Side-chain replacements in a minibinder against a nucleotidyltransferase domain protein

The starting design is a helical, 94-residue minibinder that sits with its fifth helix against the target, a polymerase beta nucleotidyltransferase domain-containing protein from Bacteria candidate phyla. All structures and binding outcomes here are predictions, with no experimental measurements behind them.

Target sequence: MKIEELKQKITPILREAGVQYAGVFGSVARGEATPESDVDILVKFIGPATFAGYLQLDDKLRLELGREVDLITEGGVNKLLRPHIERDLKVIYGQR

Starting design: SDAALREFLRLLEELKAATTAAEKKELFGDIVDIMMNAPDEDVEELLRLLLDAVQQMPGQGEHIAVVQKTLAAPPSEYKRRVKGLGQVNYFPDN

Predicted complex (target, then binder):
Amino acid sequence: MKIEELKQKITPILREAGVQYAGVFGSVARGEATPESDVDILVKFIGPATFAGYLQLDDKLRLELGREVDLITEGGVNKLLRPHIERDLKVIYGQR
Amino acid sequence: SDAALREFLRLLEELKAATTAAEKKELFGDIVDIMMNAPDEDVEELLRLLLDAVQQMPGQGEHIAVVQKTLAAPPSEYKRRVKGLGQVNYFPDN
Repeated sequence: MKIEELKQKITPILREAGVQYAGVFGSVARGEATPESDVDILVKFIGPATFAGYLQLDDKLRLELGREVDLITEGGVNKLLRPHIERDLKVIYGQR
Repeated sequence: SDAALREFLRLLEELKAATTAAEKKELFGDIVDIMMNAPDEDVEELLRLLLDAVQQMPGQGEHIAVVQKTLAAPPSEYKRRVKGLGQVNYFPDN
């Protein structure tokens, strides 16, 4: 799935979820994704992240995209993964 | 593994003793990582141990409710919900 198609599909979902910004990383961001690839997404919520809000966003993204989503919050980024995320990240919604 | 369980229990004792939001957040992240790396069949026991620990901490009503709801869900949901716990780490300062 190309970034432009992904952006168009999920922008309404991100807006309704109260997301400040979102970016893709990993294989989609590098242009290496296959039909079986997970979609790696970093998000920051406008307000405090809640468990219910996180799970609801995860559900909606997986339903819309029809594939596995690796949904990471800004505050929940694994410290070993952060440099890799920052290197690949392409912002597709809002501004960091 | 026995070593993973010992480390998990040690982290729970540190979590109960932690006094700052930053300490609690880091410890909780490490706790979640162990659960995510555990065999699927072990995750329920780890969740029950986590529940016992957070029930002994002041002001953890939201985490208690989330762990209880996770245990009430089908076991196939455990790791998705556990991952969510790691992504939403709110702890008030003492």

Binder residues V66, R81, L85 and V88 cover a largely nonpolar patch formed by target A49, T50, F51, Y54 and L55. Binder R80 forms salt bridges with target D58 and D59, binder K83 pairs with target D70, and binder Q87 hydrogen-bonds to target T73 and G76. Each variant is made from, and compared with, the best binder so far, called the parent sequence.

1. R81→I replaces a helix 5 arginine that rests against target L55. Computed binding goes down. The isoleucine contacts target F51 instead, which suggests that a short, branched side chain lacks the reach to cover L55.

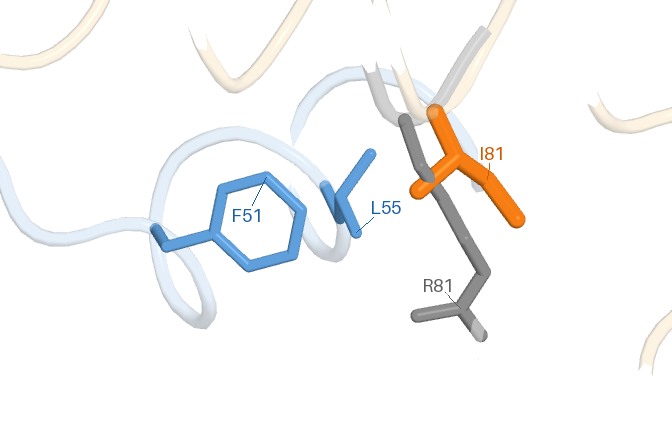
R81→I beside target F51 and L55, with the old side chain in gray, the new one in orange and target residues in blue. Dashes in these pictures mark polar contacts in a single prediction; only those that persist from model to model count as bonds in the text.

2. D33→Q removes a charge from helix 2, at a position with no consistent target contact. The variant scores level with the parent sequence and is not kept. The glutamine also finds no lasting partner, which probably explains the indifference.

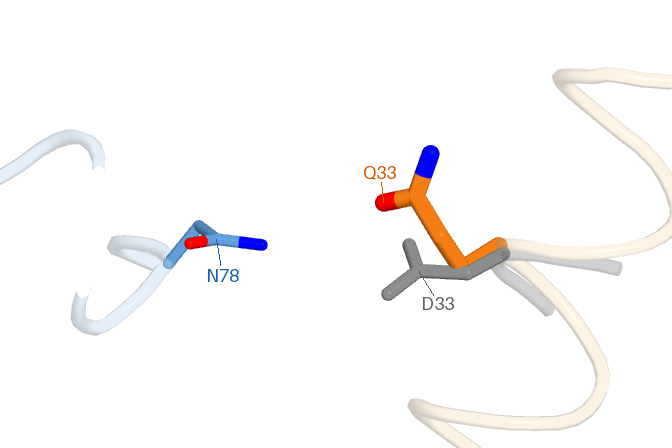
D33→Q, shown with target N78.

3. V88→N alters the loop after helix 5, where the valine lies against target A49, T50, F51 and Y54. The variant is predicted to bind much more weakly. The asparagine only grazes A49, T50 and F51, and binder L85 loses its contact with target F51. A polar amide appears poorly suited to this nonpolar surface.

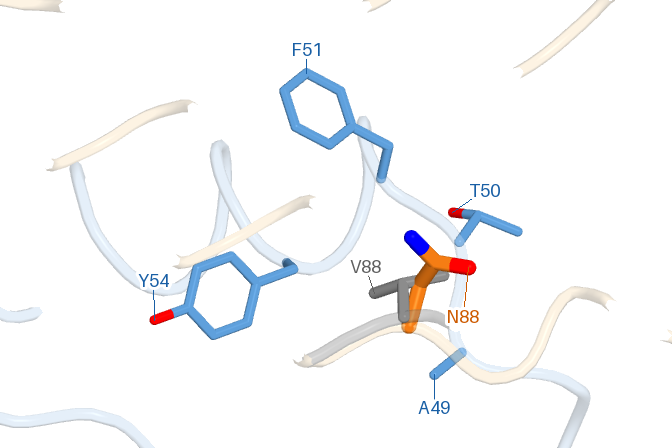
V88→N with target A49, T50, F51 and Y54.

4. R80→Y replaces the helix 5 arginine that pairs with target D58 and D59 while lying near the like charge of target R62. Computed binding goes down sharply. The variant cannot be placed reliably on the target, so its contacts are unknown, but a neutral tyrosine cannot form salt bridges and their loss is a likely cause.

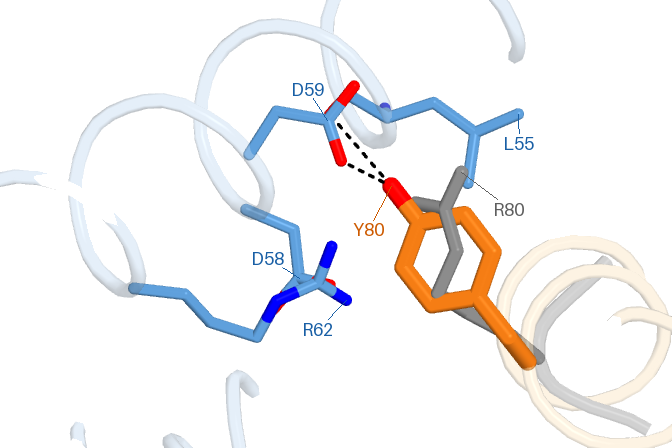
R80→Y with target L55, D58, D59 and R62.

5. V66→Y and Q87→L are made together. The valine, in helix 4, touches target F51. The glutamine, in helix 5, fits against target Y54, I72 and G76 and hydrogen-bonds to T73 and the G76 backbone. The variant scores far below the parent sequence, and its position on the target is uncertain. Leucine's inability to form side-chain hydrogen bonds or tyrosine's bulk could be responsible.

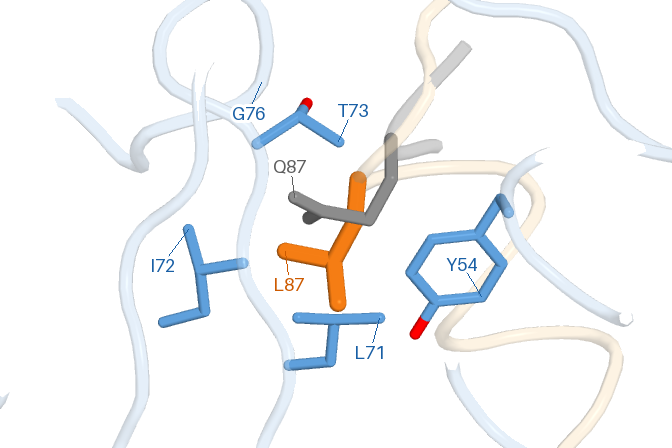
Q87→L with target Y54, L71, I72, T73 and G76.

6. K25→Y changes a helix 2 lysine that only brushes target G75. Computed binding is essentially unchanged, and the starting design remains the parent sequence. The tyrosine hydrogen-bonds to the G75 backbone, but such a peripheral bond may offer little over one to water.

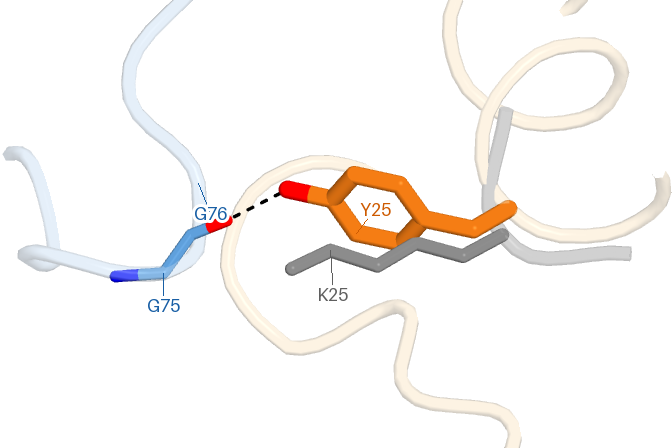
K25→Y with target G75 and G76.

7. G84→A adds a methyl group in helix 5, where the glycine makes only glancing contact with target F51 and Y54. The variant is predicted to bind more tightly and becomes the parent sequence. The alanine nestles against target F51, Y54 and L55, and binder R80 no longer lies close to target R62 in this model. The methyl probably fills a small hydrophobic gap, and alanine may also steady the helix.

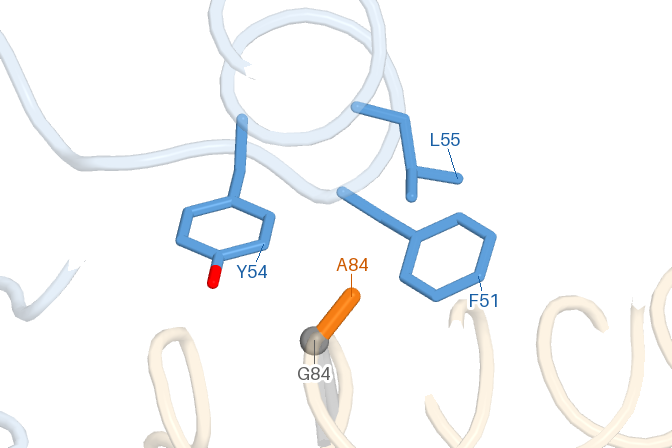
G84→A with target F51, Y54 and L55.

8. K25→N is combined with Q87→T. In the current parent sequence, the lysine hydrogen-bonds to the backbone of target G75, while the glutamine bonds to target T73 and touches Y54, I72 and G76. Computed binding goes down steeply. The asparagine has no stable contact, and the threonine keeps Y54 and the T73 bonds but loses I72 and G76. Threonine may be too short for the site, although the two replacements are not separated.

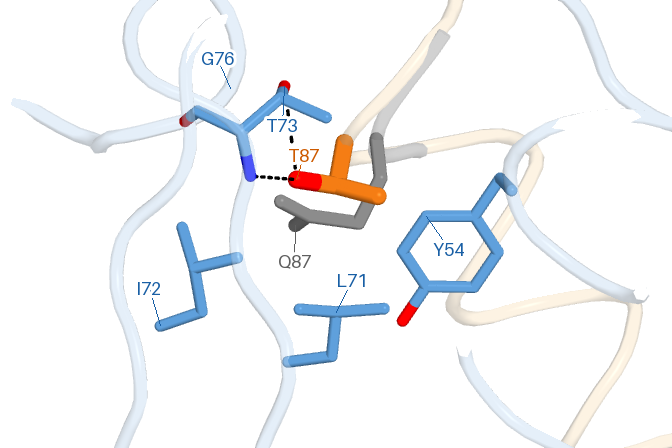
Q87→T with target Y54, L71, I72, T73 and G76.

9. K83→E and L85→F alter two helix 5 residues, the lysine paired with target D70 and the leucine resting on target F51. The pair scores below the parent sequence. The phenylalanine still contacts F51, but the glutamate puts a negative charge beside D70, and binder K25 loses its bond to target G75. Repulsion is a plausible cause, though the larger ring may contribute.

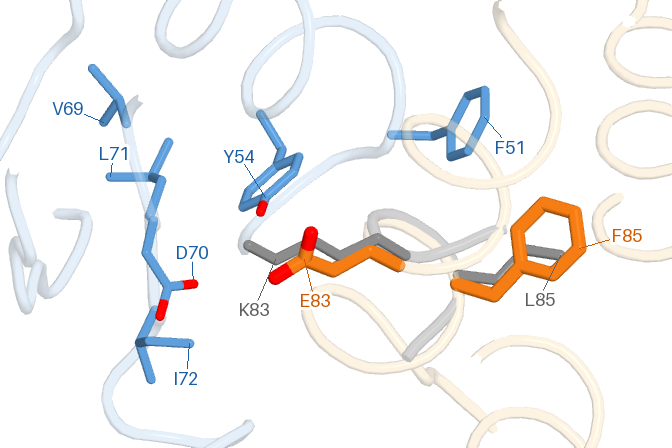
K83→E and L85→F with target F51, Y54, V69, D70, L71 and I72.

10. Q87→T and V88→L replace the glutamine bonded to target T73 and the valine covering target A49, T50, F51 and Y54. This variant is predicted to bind far more weakly. The threonine keeps the T73 bonds and adds a main-chain bond with target G76, but no longer reaches target I72. The leucine touches only A49 and F51, and binder A84 parts from target L55. Poorer packing, from either replacement or both, seems to outweigh the added bond.

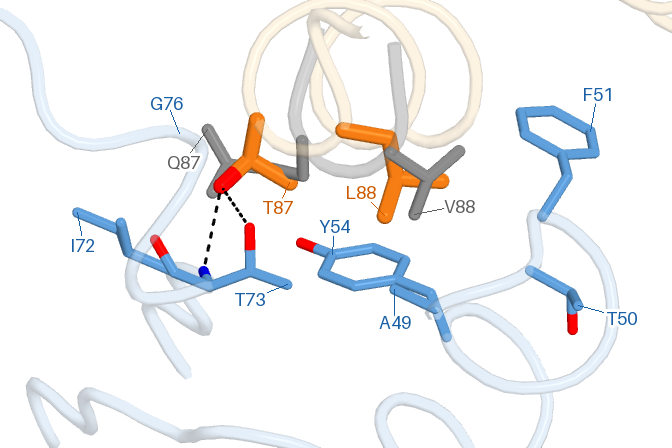
Q87→T and V88→L with target A49, T50, F51, Y54, I72, T73 and G76.

11. Q87→D puts a shorter, acidic residue in place of the glutamine lying among target Y54, I72, T73 and G76. The result scores far below the parent sequence. The aspartate loses I72, G76 and the bond between its side chain and that of T73. Binder K83 gains hydrogen bonds to target Y54 and L71, while binder K25 and V88 lose target G75 and Y54, respectively. The site appears to need glutamine's length, its neutral amide, or both.

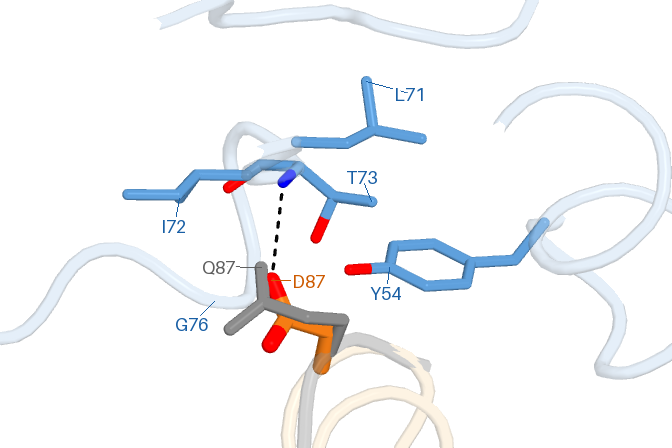
Q87→D with target Y54, L71, I72, T73 and G76.

12. A84→L enlarges the side chain facing target F51, Y54 and L55. Computed binding goes down by a wide margin. No dependable arrangement of the complex emerges, so crowding of a space that suits a methyl group is only an inference.

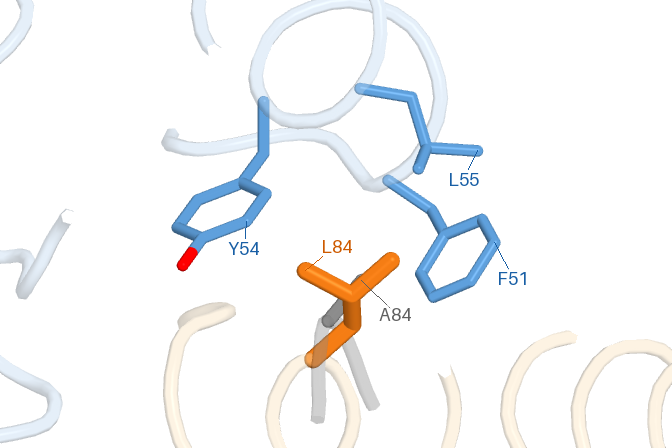
A84→L with target F51, Y54 and L55.

13. F8→H and K83→Y replace a helix 1 phenylalanine with no regular target contact and the lysine paired with target D70. Computed binding goes up, and both replacements enter the parent sequence. The histidine stays out of the interface, while the tyrosine hydrogen-bonds to D70, suggesting that a neutral donor can serve here. Location makes the tyrosine the likelier contributor, but neither replacement is tested alone.

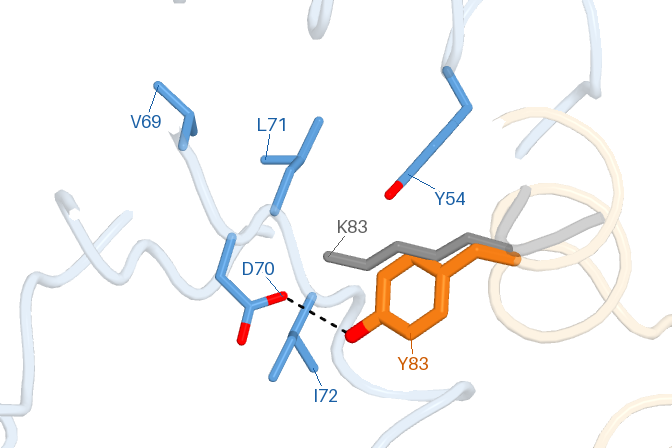
K83→Y with target Y54, V69, D70, L71 and I72.

14. Q87→A trims the side chain that bonds to target T73 and touches Y54, I72 and G76. The variant is predicted to bind much more weakly. The alanine retains only the Y54 contact and the bond from its own backbone to T73, which points to a substantial role for the rest of the glutamine side chain.

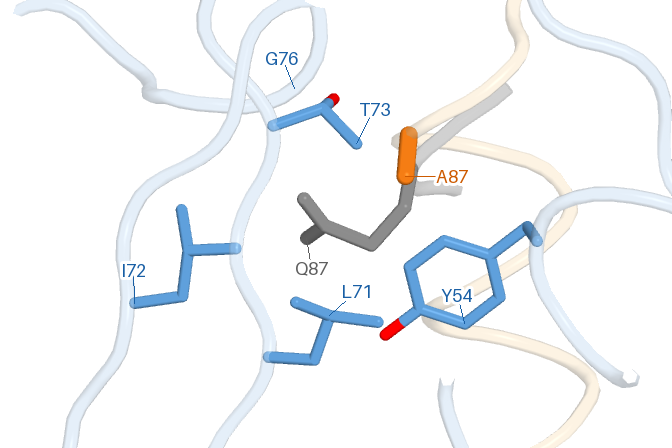
Q87→A with target Y54, L71, I72, T73 and G76.

15. R81→V shortens the arginine that now lies across both target F51 and L55. The variant scores below the parent sequence. The valine merely skims F51 and, like isoleucine earlier, misses L55, again implying that reach matters here.

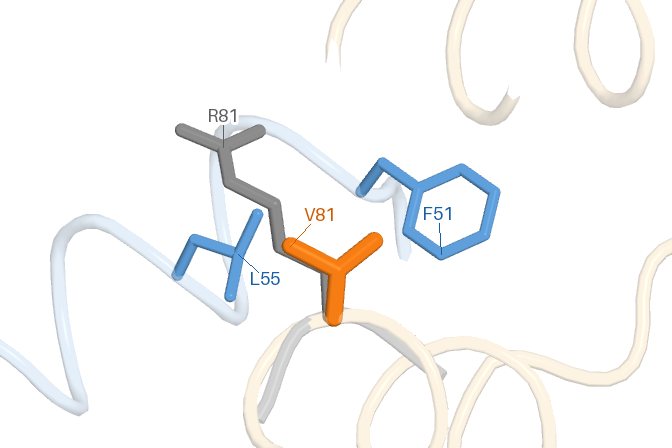
R81→V with target F51 and L55.

16. V66→D introduces a charge where helix 4 meets target F51. The variant scores above the parent sequence and takes its place. The aspartate still contacts F51, binder Q87 gains packing against target T73, and binder V88 loses target A49 and Y54. These contacts do not readily explain the gain.

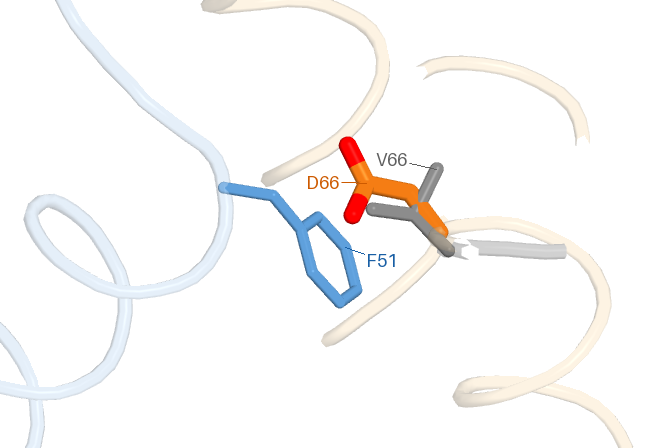
V66→D with target F51.

17. A84→L is made in the parent sequence that now carries H8, D66 and Y83, where the alanine still touches target F51, Y54 and L55. Computed binding goes down sharply. The leucine keeps those contacts and reaches target D58, and binder R80 comes against target R62. However, binder Q87 loses its packing and its own backbone's bond with target T73, and binder V88 loses target T50. The extra bulk probably pushes the end of helix 5 out of position.

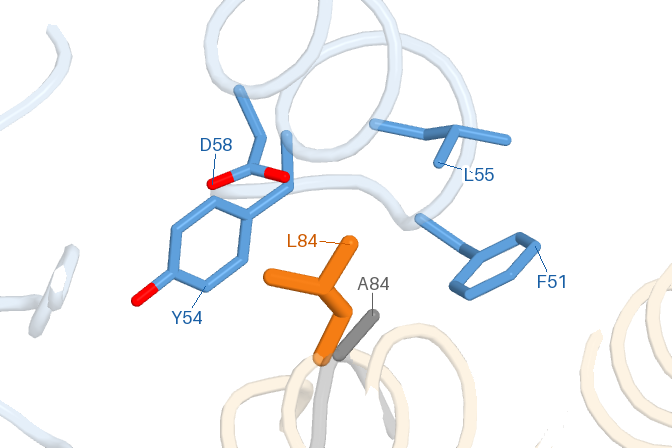
A84→L with target F51, Y54, L55 and D58.

The best design is variant 16, which carries F8→H, V66→D, K83→Y and G84→A. It is predicted to bind far more tightly than the starting design, and its interface is modelled with confidence.

Final design: SDAALREHLRLLEELKAATTAAEKKELFGDIVDIMMNAPDEDVEELLRLLLDAVQQMPGQGEHIADVQKTLAAPPSEYKRRVYALGQVNYFPDN

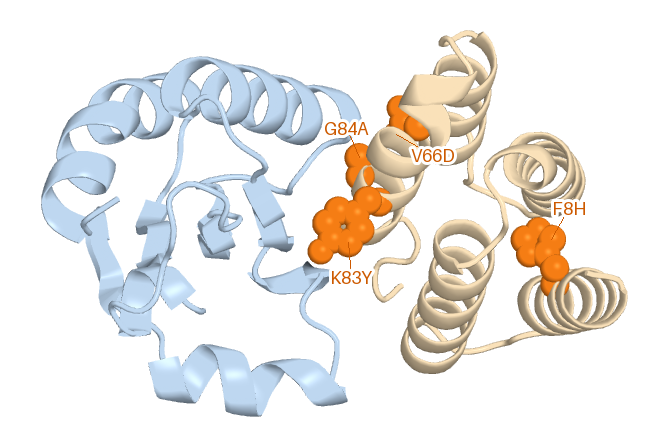
The final complex, with the target in pale blue, the binder in pale orange and side chains that differ from the start as orange spheres.

The predictions favor a binder whose fifth helix lies close against target F51, Y54 and L55, with polar anchors nearby. On the binder, this means alanine at 84, a long side chain such as arginine at 81, and a compact nonpolar valine at 88, with leucine retained at 85. The favored anchors are arginine at 80, facing target D58 and D59, and glutamine at 87, bonded to target T73. On the evidence of paired replacements only, binder position 83 suits a hydrogen-bond donor such as tyrosine, rather than an acid, opposite target D70. Aspartate is favored over valine at binder position 66, for reasons that remain unclear. The binder features to avoid, by these predictions, are bulk at 84, short branched residues at 81, a polar residue at 88, loss of the positive charge at 80, and a shorter side chain at 87.